# Designing an antibody Fv against a DUF5615 family PIN-like protein

The target is a DUF5615 family PIN-like protein from Dehalococcoidia bacterium.

Target sequence: MTAVRFMLDEHIHKGVAAGLRREGIESATVHELGRRTASDASHLEFGRQAGWVLVTFDGRLVGLATAMPEHAGVVLGRDQVHSVGQLVRSLAAIAAAQTMESFRSRVLYL

Starting Fv, numbered sequentially along each chain: VH: EVHLVESGGALVKPGGSLKLSCAASGFGTSVGLRSWVRQTPDKRLEWVATITSFSSITYYPDSVKGQFTISRDNAKNTLYLQMSSLKSEDTAMYYCSIRYGIGMTYWGQGTSVTVSS VL: DVLMTQTPLSLPVSLGDQASISCKSSQSLLHSDGFTYLEWYLQKPGQSPKLLVYKVSNRASGVPDRFSGSGSGTDFTLKISRVEAEDLGTYYCFQRDGRNNAFGGGTKLEIK

All structures and binding effects described here are computed by a model, and none is measured.

## Step 1: VH M104K

VH Met104, in CDR-H3, has no steady contact with the target. Lysine here is predicted to strengthen binding greatly, and the variant becomes the parent.

Lys104 makes no steady contact either, but VH Arg99 gains a salt bridge with target Glu23, while VH Tyr100 leaves target Ala3. The effect is probably indirect, perhaps through the way the loop presents Arg99.

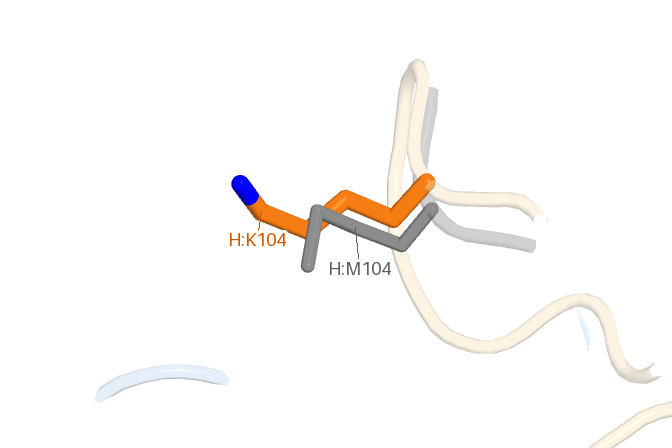
VH M104K, with the old side chain in gray and the new in orange; target residues, blue in these close-ups, are too distant to be drawn. Here and below, any dashes link polar atoms that lie close in one sampled model; the text counts only contacts that most of the models share.

## Step 2: VH I102H

VH Ile102, in CDR-H3, packs against target Glu23, Arg89 and Ala92. The histidine variant is predicted to bind much more weakly.

His102 hydrogen-bonds to Glu23 and keeps Ala92, but leaves Arg89. Despite some gains elsewhere, VL Arg96 loses both its salt bridge with Glu23 and its hydrogen bond to the target Arg22 backbone. A polar ring may disturb the arrangement around Glu23 more than its own hydrogen bond repays.

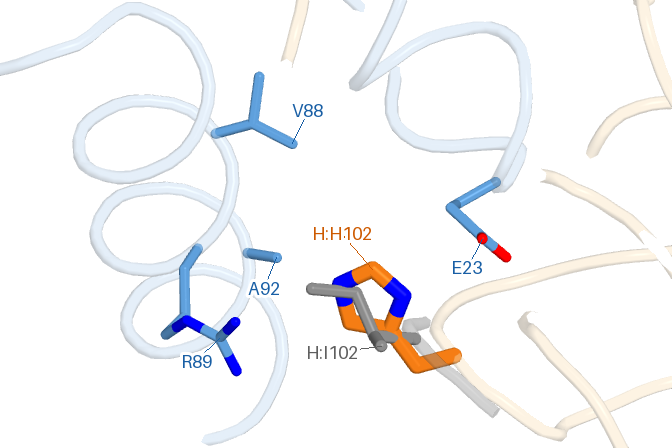
VH I102H with target Glu23, Val88, Arg89 and Ala92.

## Step 3: VH G32A/Y100D

VH Gly32, in CDR-H1, grazes target Gly24, and VH Tyr100, in CDR-H3, rests on Gly24 and Ile25. The pair is strongly disfavored by the calculation.

The model cannot place the Fv with confidence. Aspartate removes an aromatic surface and brings negative charge near target Glu23, a plausible cause, although the alanine may contribute.

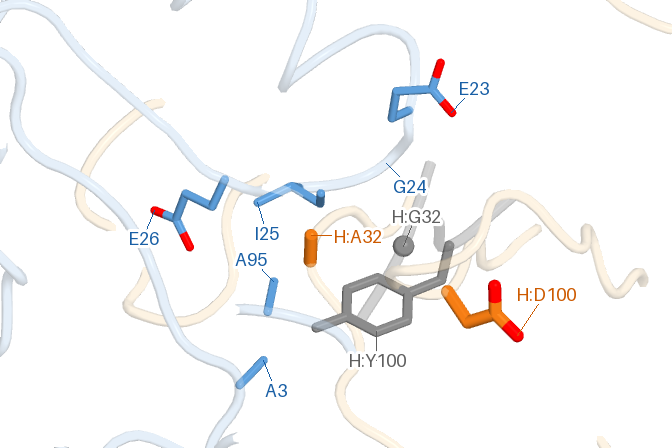
VH G32A/Y100D with target Ala3, Glu23, Gly24 and Ile25.

## Step 4: VH L33K/Y100L

VH Leu33, in CDR-H1, lightly touches target Arg21, Arg22 and Gly24, while VH Tyr100 lies against Gly24 and Ile25. This variant is far less likely to bind, by the model.

No reliable binding geometry emerges. The target arginines could repel the lysine, and leucine lacks tyrosine's flat face, but the two effects cannot be separated here.

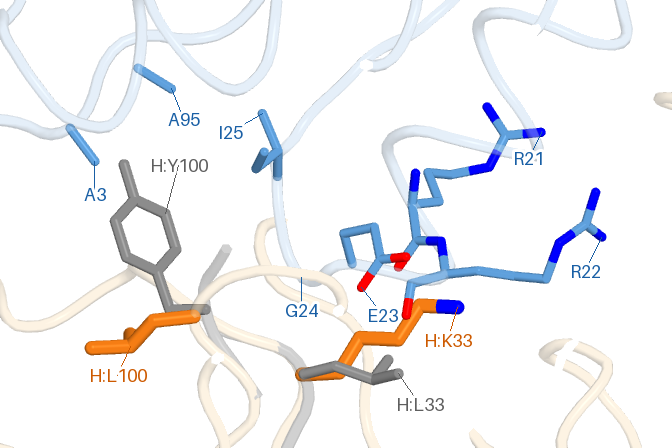
VH L33K/Y100L laid onto the parent's pose, with target Arg21, Arg22, Gly24 and Ile25.

## Step 5: VH L33R and VL R96Q

VH Leu33 sits at the edge of target Arg21 and Arg22. VL Arg96, in CDR-L3, hydrogen-bonds to the Arg22 backbone and pairs with target Glu23. Changing both is predicted to be severely damaging.

The docking again becomes uncertain. Positive charge is withdrawn from a glutamate and added beside arginines, and either move could be costly.

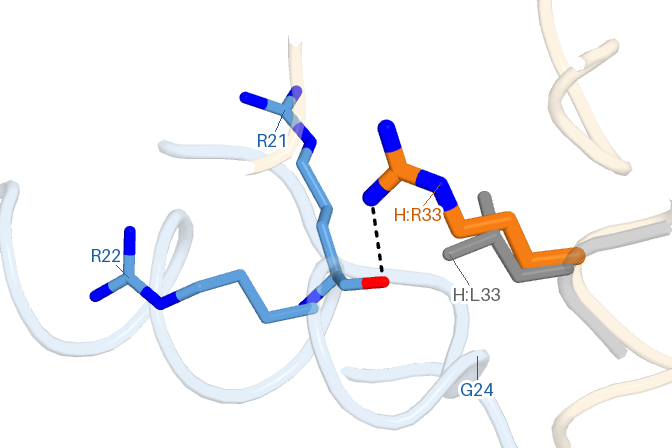
VH L33R with target Arg21, Arg22 and Gly24.

## Step 6: VL H31R/Y37F

VL His31 and Tyr37, both in CDR-L1, pack against target Arg22. Together, the mutations are predicted to weaken binding.

Phe37 keeps that packing, but Arg31 puts a like charge close to Arg22, and VH Arg99 loses its salt bridge with target Glu23. Repulsion may play a part, as may the missing tyrosine hydroxyl.

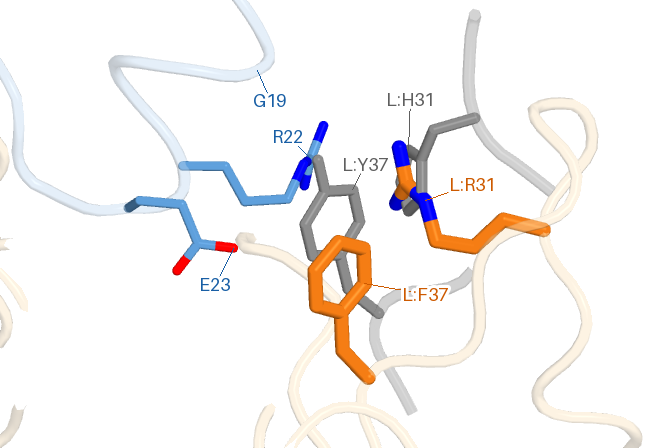
VL H31R/Y37F with target Gly19, Arg22 and Glu23.

## Step 7: VH Y100L

The contact of VH Tyr100 with target Gly24 and Ile25 is now tested alone. Leucine is predicted to weaken binding sharply.

The complex has no well-defined pose, so this mutation would suffice to explain step 4. Hydrophobicity alone seems inadequate, and tyrosine's ring may fit the target backbone or help shape CDR-H3.

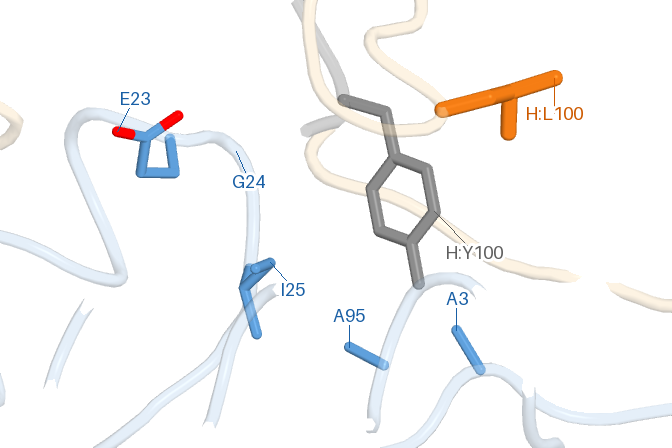
VH Y100L with target Ala3, Glu23, Gly24 and Ile25.

## Step 8: VH S53R and VL D97T

VH Ser53, in CDR-H2, just reaches target Glu26, and VL Asp97, in CDR-L3, brushes target Arg22. The calculation disfavors the combination.

Arg53 forms a salt bridge with Glu26, and Thr97 stays marginal, but the bridge from VH Arg99 to target Glu23 disappears. The new ion pair may not compensate for that loss, or for removing an acid near Arg22.

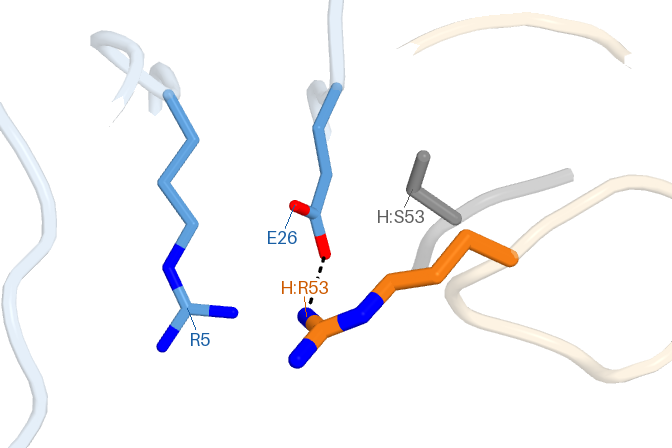
VH S53R with target Arg5 and Glu26.

## Step 9: VH F54V

VH Phe54, in CDR-H2, lies against target Glu26, Leu33 and Trp52. With valine, the Fv is predicted to bind more weakly.

Val54 retains only Glu26. It is probably too short to reach the hydrophobic patch that the phenyl ring covers.

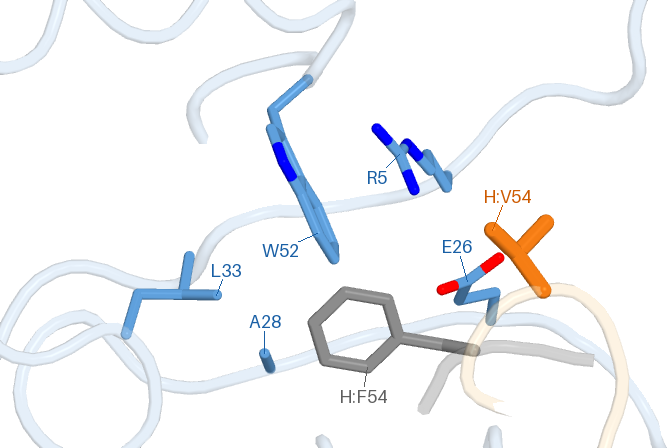
VH F54V with target Arg5, Glu26, Leu33 and Trp52.

## Step 10: VH G101E and VL S32R

VH Gly101, in CDR-H3, makes a main-chain hydrogen bond to the backbone of target Glu23. VL Ser32, in CDR-L1, has no lasting contact. The model finds this variant much less likely to bind.

It yields no trustworthy complex. A glutamate beside Glu23 is a reasonable suspect, though Arg32 also adds positive charge to a loop facing target Arg22.

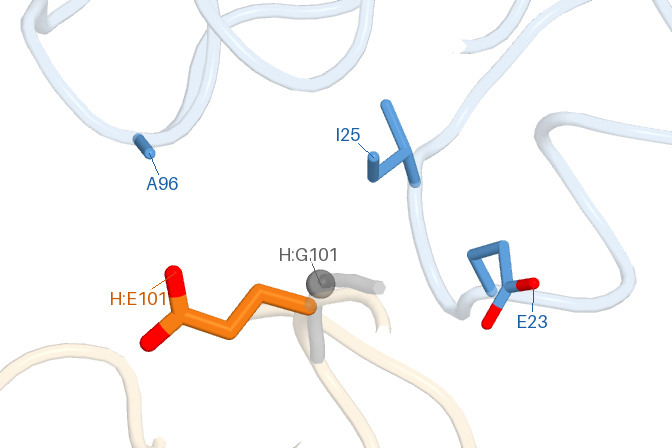
VH G101E laid onto the parent's pose, with target Glu23, Ile25 and Ala96.

## Step 11: VH S53D and VL Y37W

VH Ser53 makes glancing contact with target Glu26, and VL Tyr37 packs against target Arg22. These substitutions are predicted to be highly damaging.

The Fv finds no settled position. Aspartate could repel Glu26, and tryptophan may be too bulky beside Arg22, but neither is tested alone.

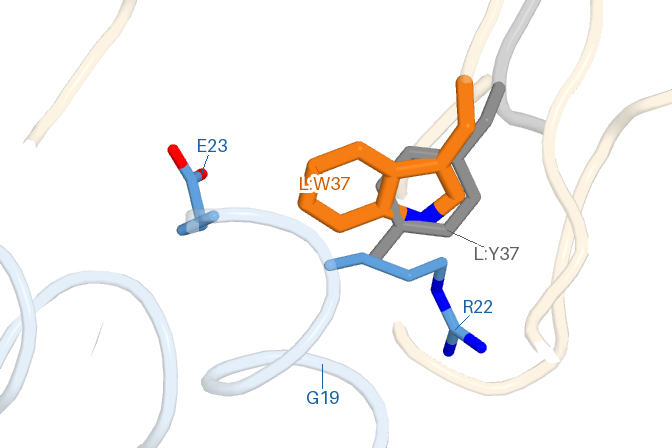
VL Y37W with target Gly19, Arg22 and Glu23.

## Step 12: VL Y37F

This mutation removes only the hydroxyl from VL Tyr37, whose side chain meets target Arg22. The calculation strongly disfavors it.

No convincing pose remains, which suggests that the hydroxyl matters, although it has no identified hydrogen bond to the target. Oddly, the same mutation keeps a pose and costs less alongside VL H31R in step 6. The contacts do not explain the difference.

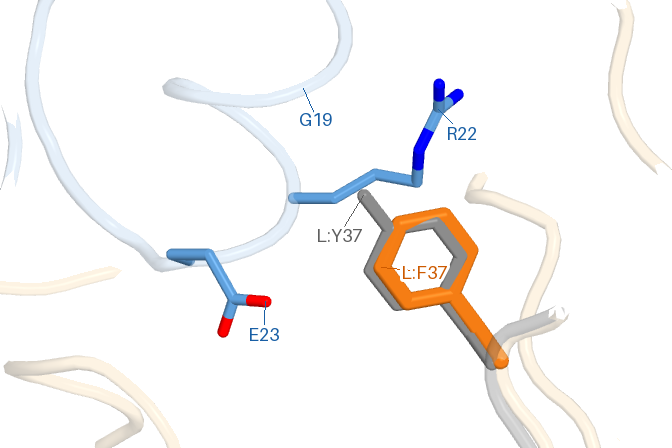
VL Y37F laid onto the parent's pose, with target Gly19, Arg22 and Glu23.

## Step 13: VL G98L

VL Gly98, in CDR-L3, does not steadily touch the target. The leucine variant is predicted to bind more tightly and replaces the parent.

Leu98 packs against target Arg21 and Arg22, probably using the aliphatic stems of these helical residues. CDR-L1 also engages more fully: VL Asp33 makes a backbone hydrogen bond with target Gly85, VL Phe35 reaches Val88, and VL Tyr37 meets Glu23. These gains apparently outweigh the loss of some CDR-H3 packing and of the hydrogen bond from VL Arg96 to Arg22.

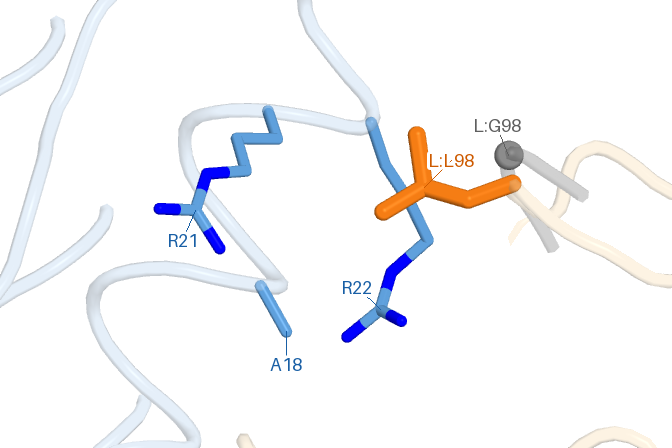
VL G98L with target Ala18, Arg21 and Arg22.

## Step 14: VH R99H/Y100L

In the new parent, VH Arg99 packs against target Glu23 and forms a salt bridge with it, while VH Tyr100 touches target Ala3. This CDR-H3 pair is predicted to weaken binding substantially.

His99 hydrogen-bonds to the target Arg22 backbone instead, and Leu100 only skims Gly24. New hydrogen bonds from CDR-H2 to target Glu26 do not rescue the variant. The lost ion pair probably hurts, but Y100L is already predicted to be damaging alone.

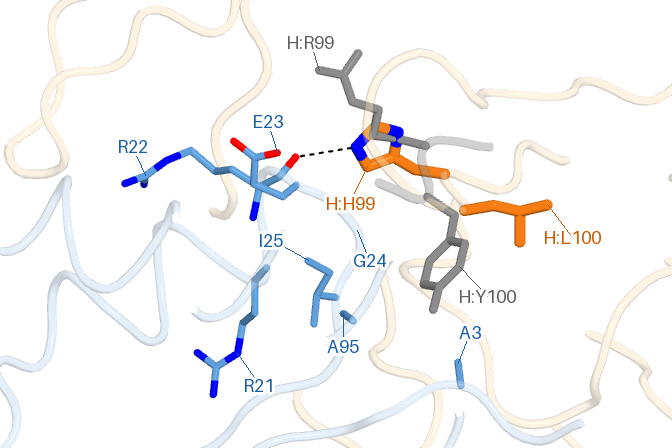
VH R99H/Y100L with target Ala3, Arg22, Glu23 and Gly24.

## Step 15: VH T29F/G101A

VH Thr29, in CDR-H1, has no steady target contact, and VH Gly101 shares a backbone hydrogen bond with target Glu23. The pair is favored by the calculation, and both mutations are carried forward.

Phe29 still has no steady contact, and Ala101 only grazes Glu23. Elsewhere, VH Leu33 and Thr52 settle against target Arg21 and VH Ser53 gains a backbone hydrogen bond to Glu26, while VH Ile102 leaves Ala92. The loops may be seated better, but neither mutation can be credited individually.

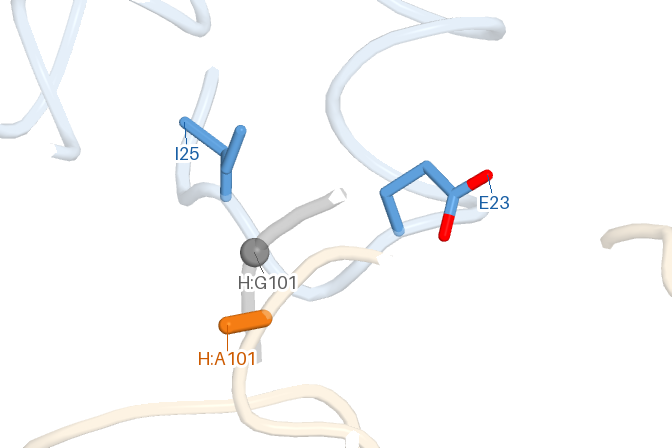
VH G101A with target Glu23 and Ile25.

## Step 16: VH I57M

VH Ile57, in CDR-H2, packs against target Glu32. Methionine makes the Fv far less likely to bind, by the model.

Met57 leaves Glu32 and makes only slight contact with target Arg21. VH Leu33 and Thr52 lose Arg21, and VH Val31 loses Ala3, with only scattered gains elsewhere. The branched, less flexible isoleucine may hold this edge of the interface in register.

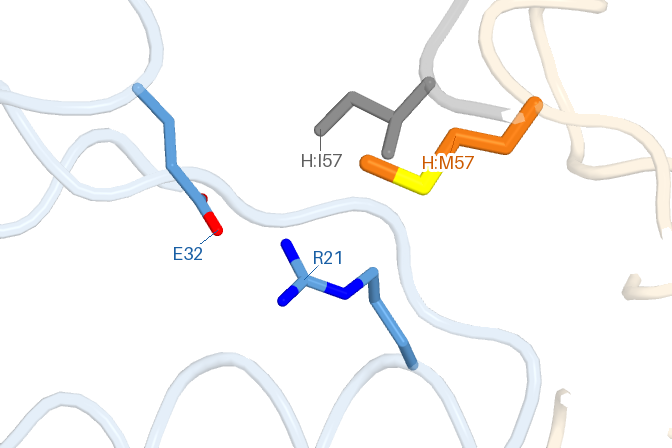
VH I57M with target Arg21 and Glu32.

## Step 17: VH G103V

VH Gly103, in CDR-H3, lies just within reach of target Glu23. Valine is predicted to be very damaging.

The model no longer docks the Fv confidently. So slight a contact explains little, but the loop may need glycine's small size or backbone freedom.

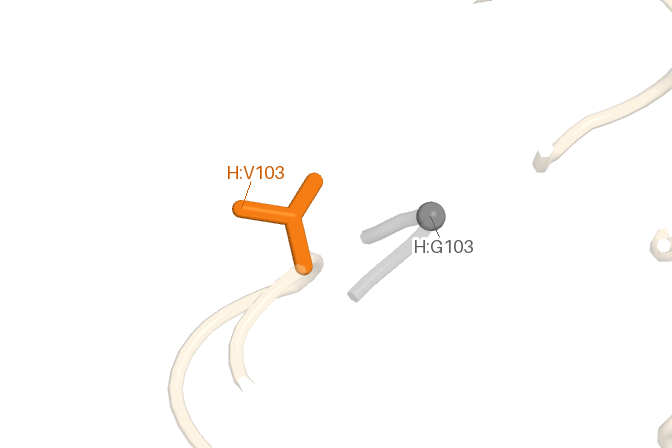
VH G103V, with no target residue near enough to be drawn.

## Step 18: VL K55N

VL Lys55, in CDR-L2, forms a salt bridge with target Glu23. The asparagine variant is predicted to bind far more weakly.

Asn55 has no steady contact. VL Arg96 regains its bridge to Glu23, but VH Leu33 and Thr52 lose target Arg21 and VH Ser53 loses its backbone bond to Glu26. Lysine's charge and reach seem to anchor the whole pose in a way that Arg96 cannot replace.

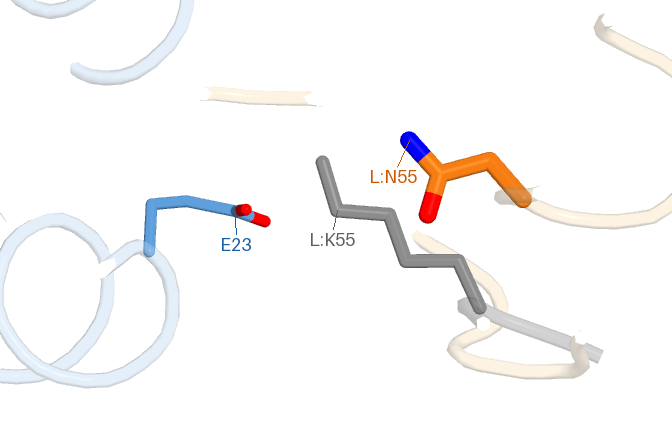
VL K55N with target Glu23.

## What this target wants from a binder

The best design is the parent from step 15, carrying VH T29F/G101A/M104K and VL G98L. It has a confidently modelled interface and is predicted to bind much more tightly than the starting Fv.

Final sequence: VH: EVHLVESGGALVKPGGSLKLSCAASGFGFSVGLRSWVRQTPDKRLEWVATITSFSSITYYPDSVKGQFTISRDNAKNTLYLQMSSLKSEDTAMYYCSIRYAIGKTYWGQGTSVTVSS VL: DVLMTQTPLSLPVSLGDQASISCKSSQSLLHSDGFTYLEWYLQKPGQSPKLLVYKVSNRASGVPDRFSGSGSGTDFTLKISRVEAEDLGTYYCFQRDLRNNAFGGGTKLEIK

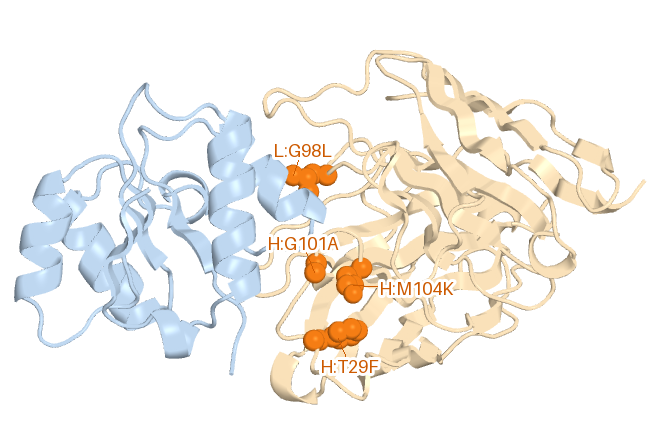
The final complex, with the target in pale blue, the Fv in pale orange and the side chains that differ from the start as orange spheres.

The predictions center on the helical stretch from target Arg21 to Glu23. At Glu23 they favor long, positive side chains, VH Arg99 and VL Lys55, with nonpolar VH Ile102 alongside. The arginines suit hydrophobic packing from VH Leu33 and VL Leu98, plus polar or aromatic partners: VH Tyr59 for Arg21, and VL His31, Tyr37, Asp33 and Asp97 for Arg22, the aspartates forming salt bridges.

Around this core, the favored design offers target Glu26 hydrogen bonds from small residues, VH Ser53 and Ser55. It places aromatic VH Phe54 on target Trp52, branched VH Ile57 on Glu32, and VL Phe35 on the helix bearing Gly85, Val88 and Arg89. The calculation also prefers tyrosine at VH 100 and VL 37, glycine at VH 103 and lysine at VH 104, for reasons that direct contacts do not fully explain.

The predictions argue against removing positive charge from Glu23 or trimming the aromatic residues. Variants that bring like charges near the target's arginines or glutamates also fare poorly, though always with another mutation present. A new hydrogen bond or salt bridge is not favored when it comes at the expense of the network around Glu23.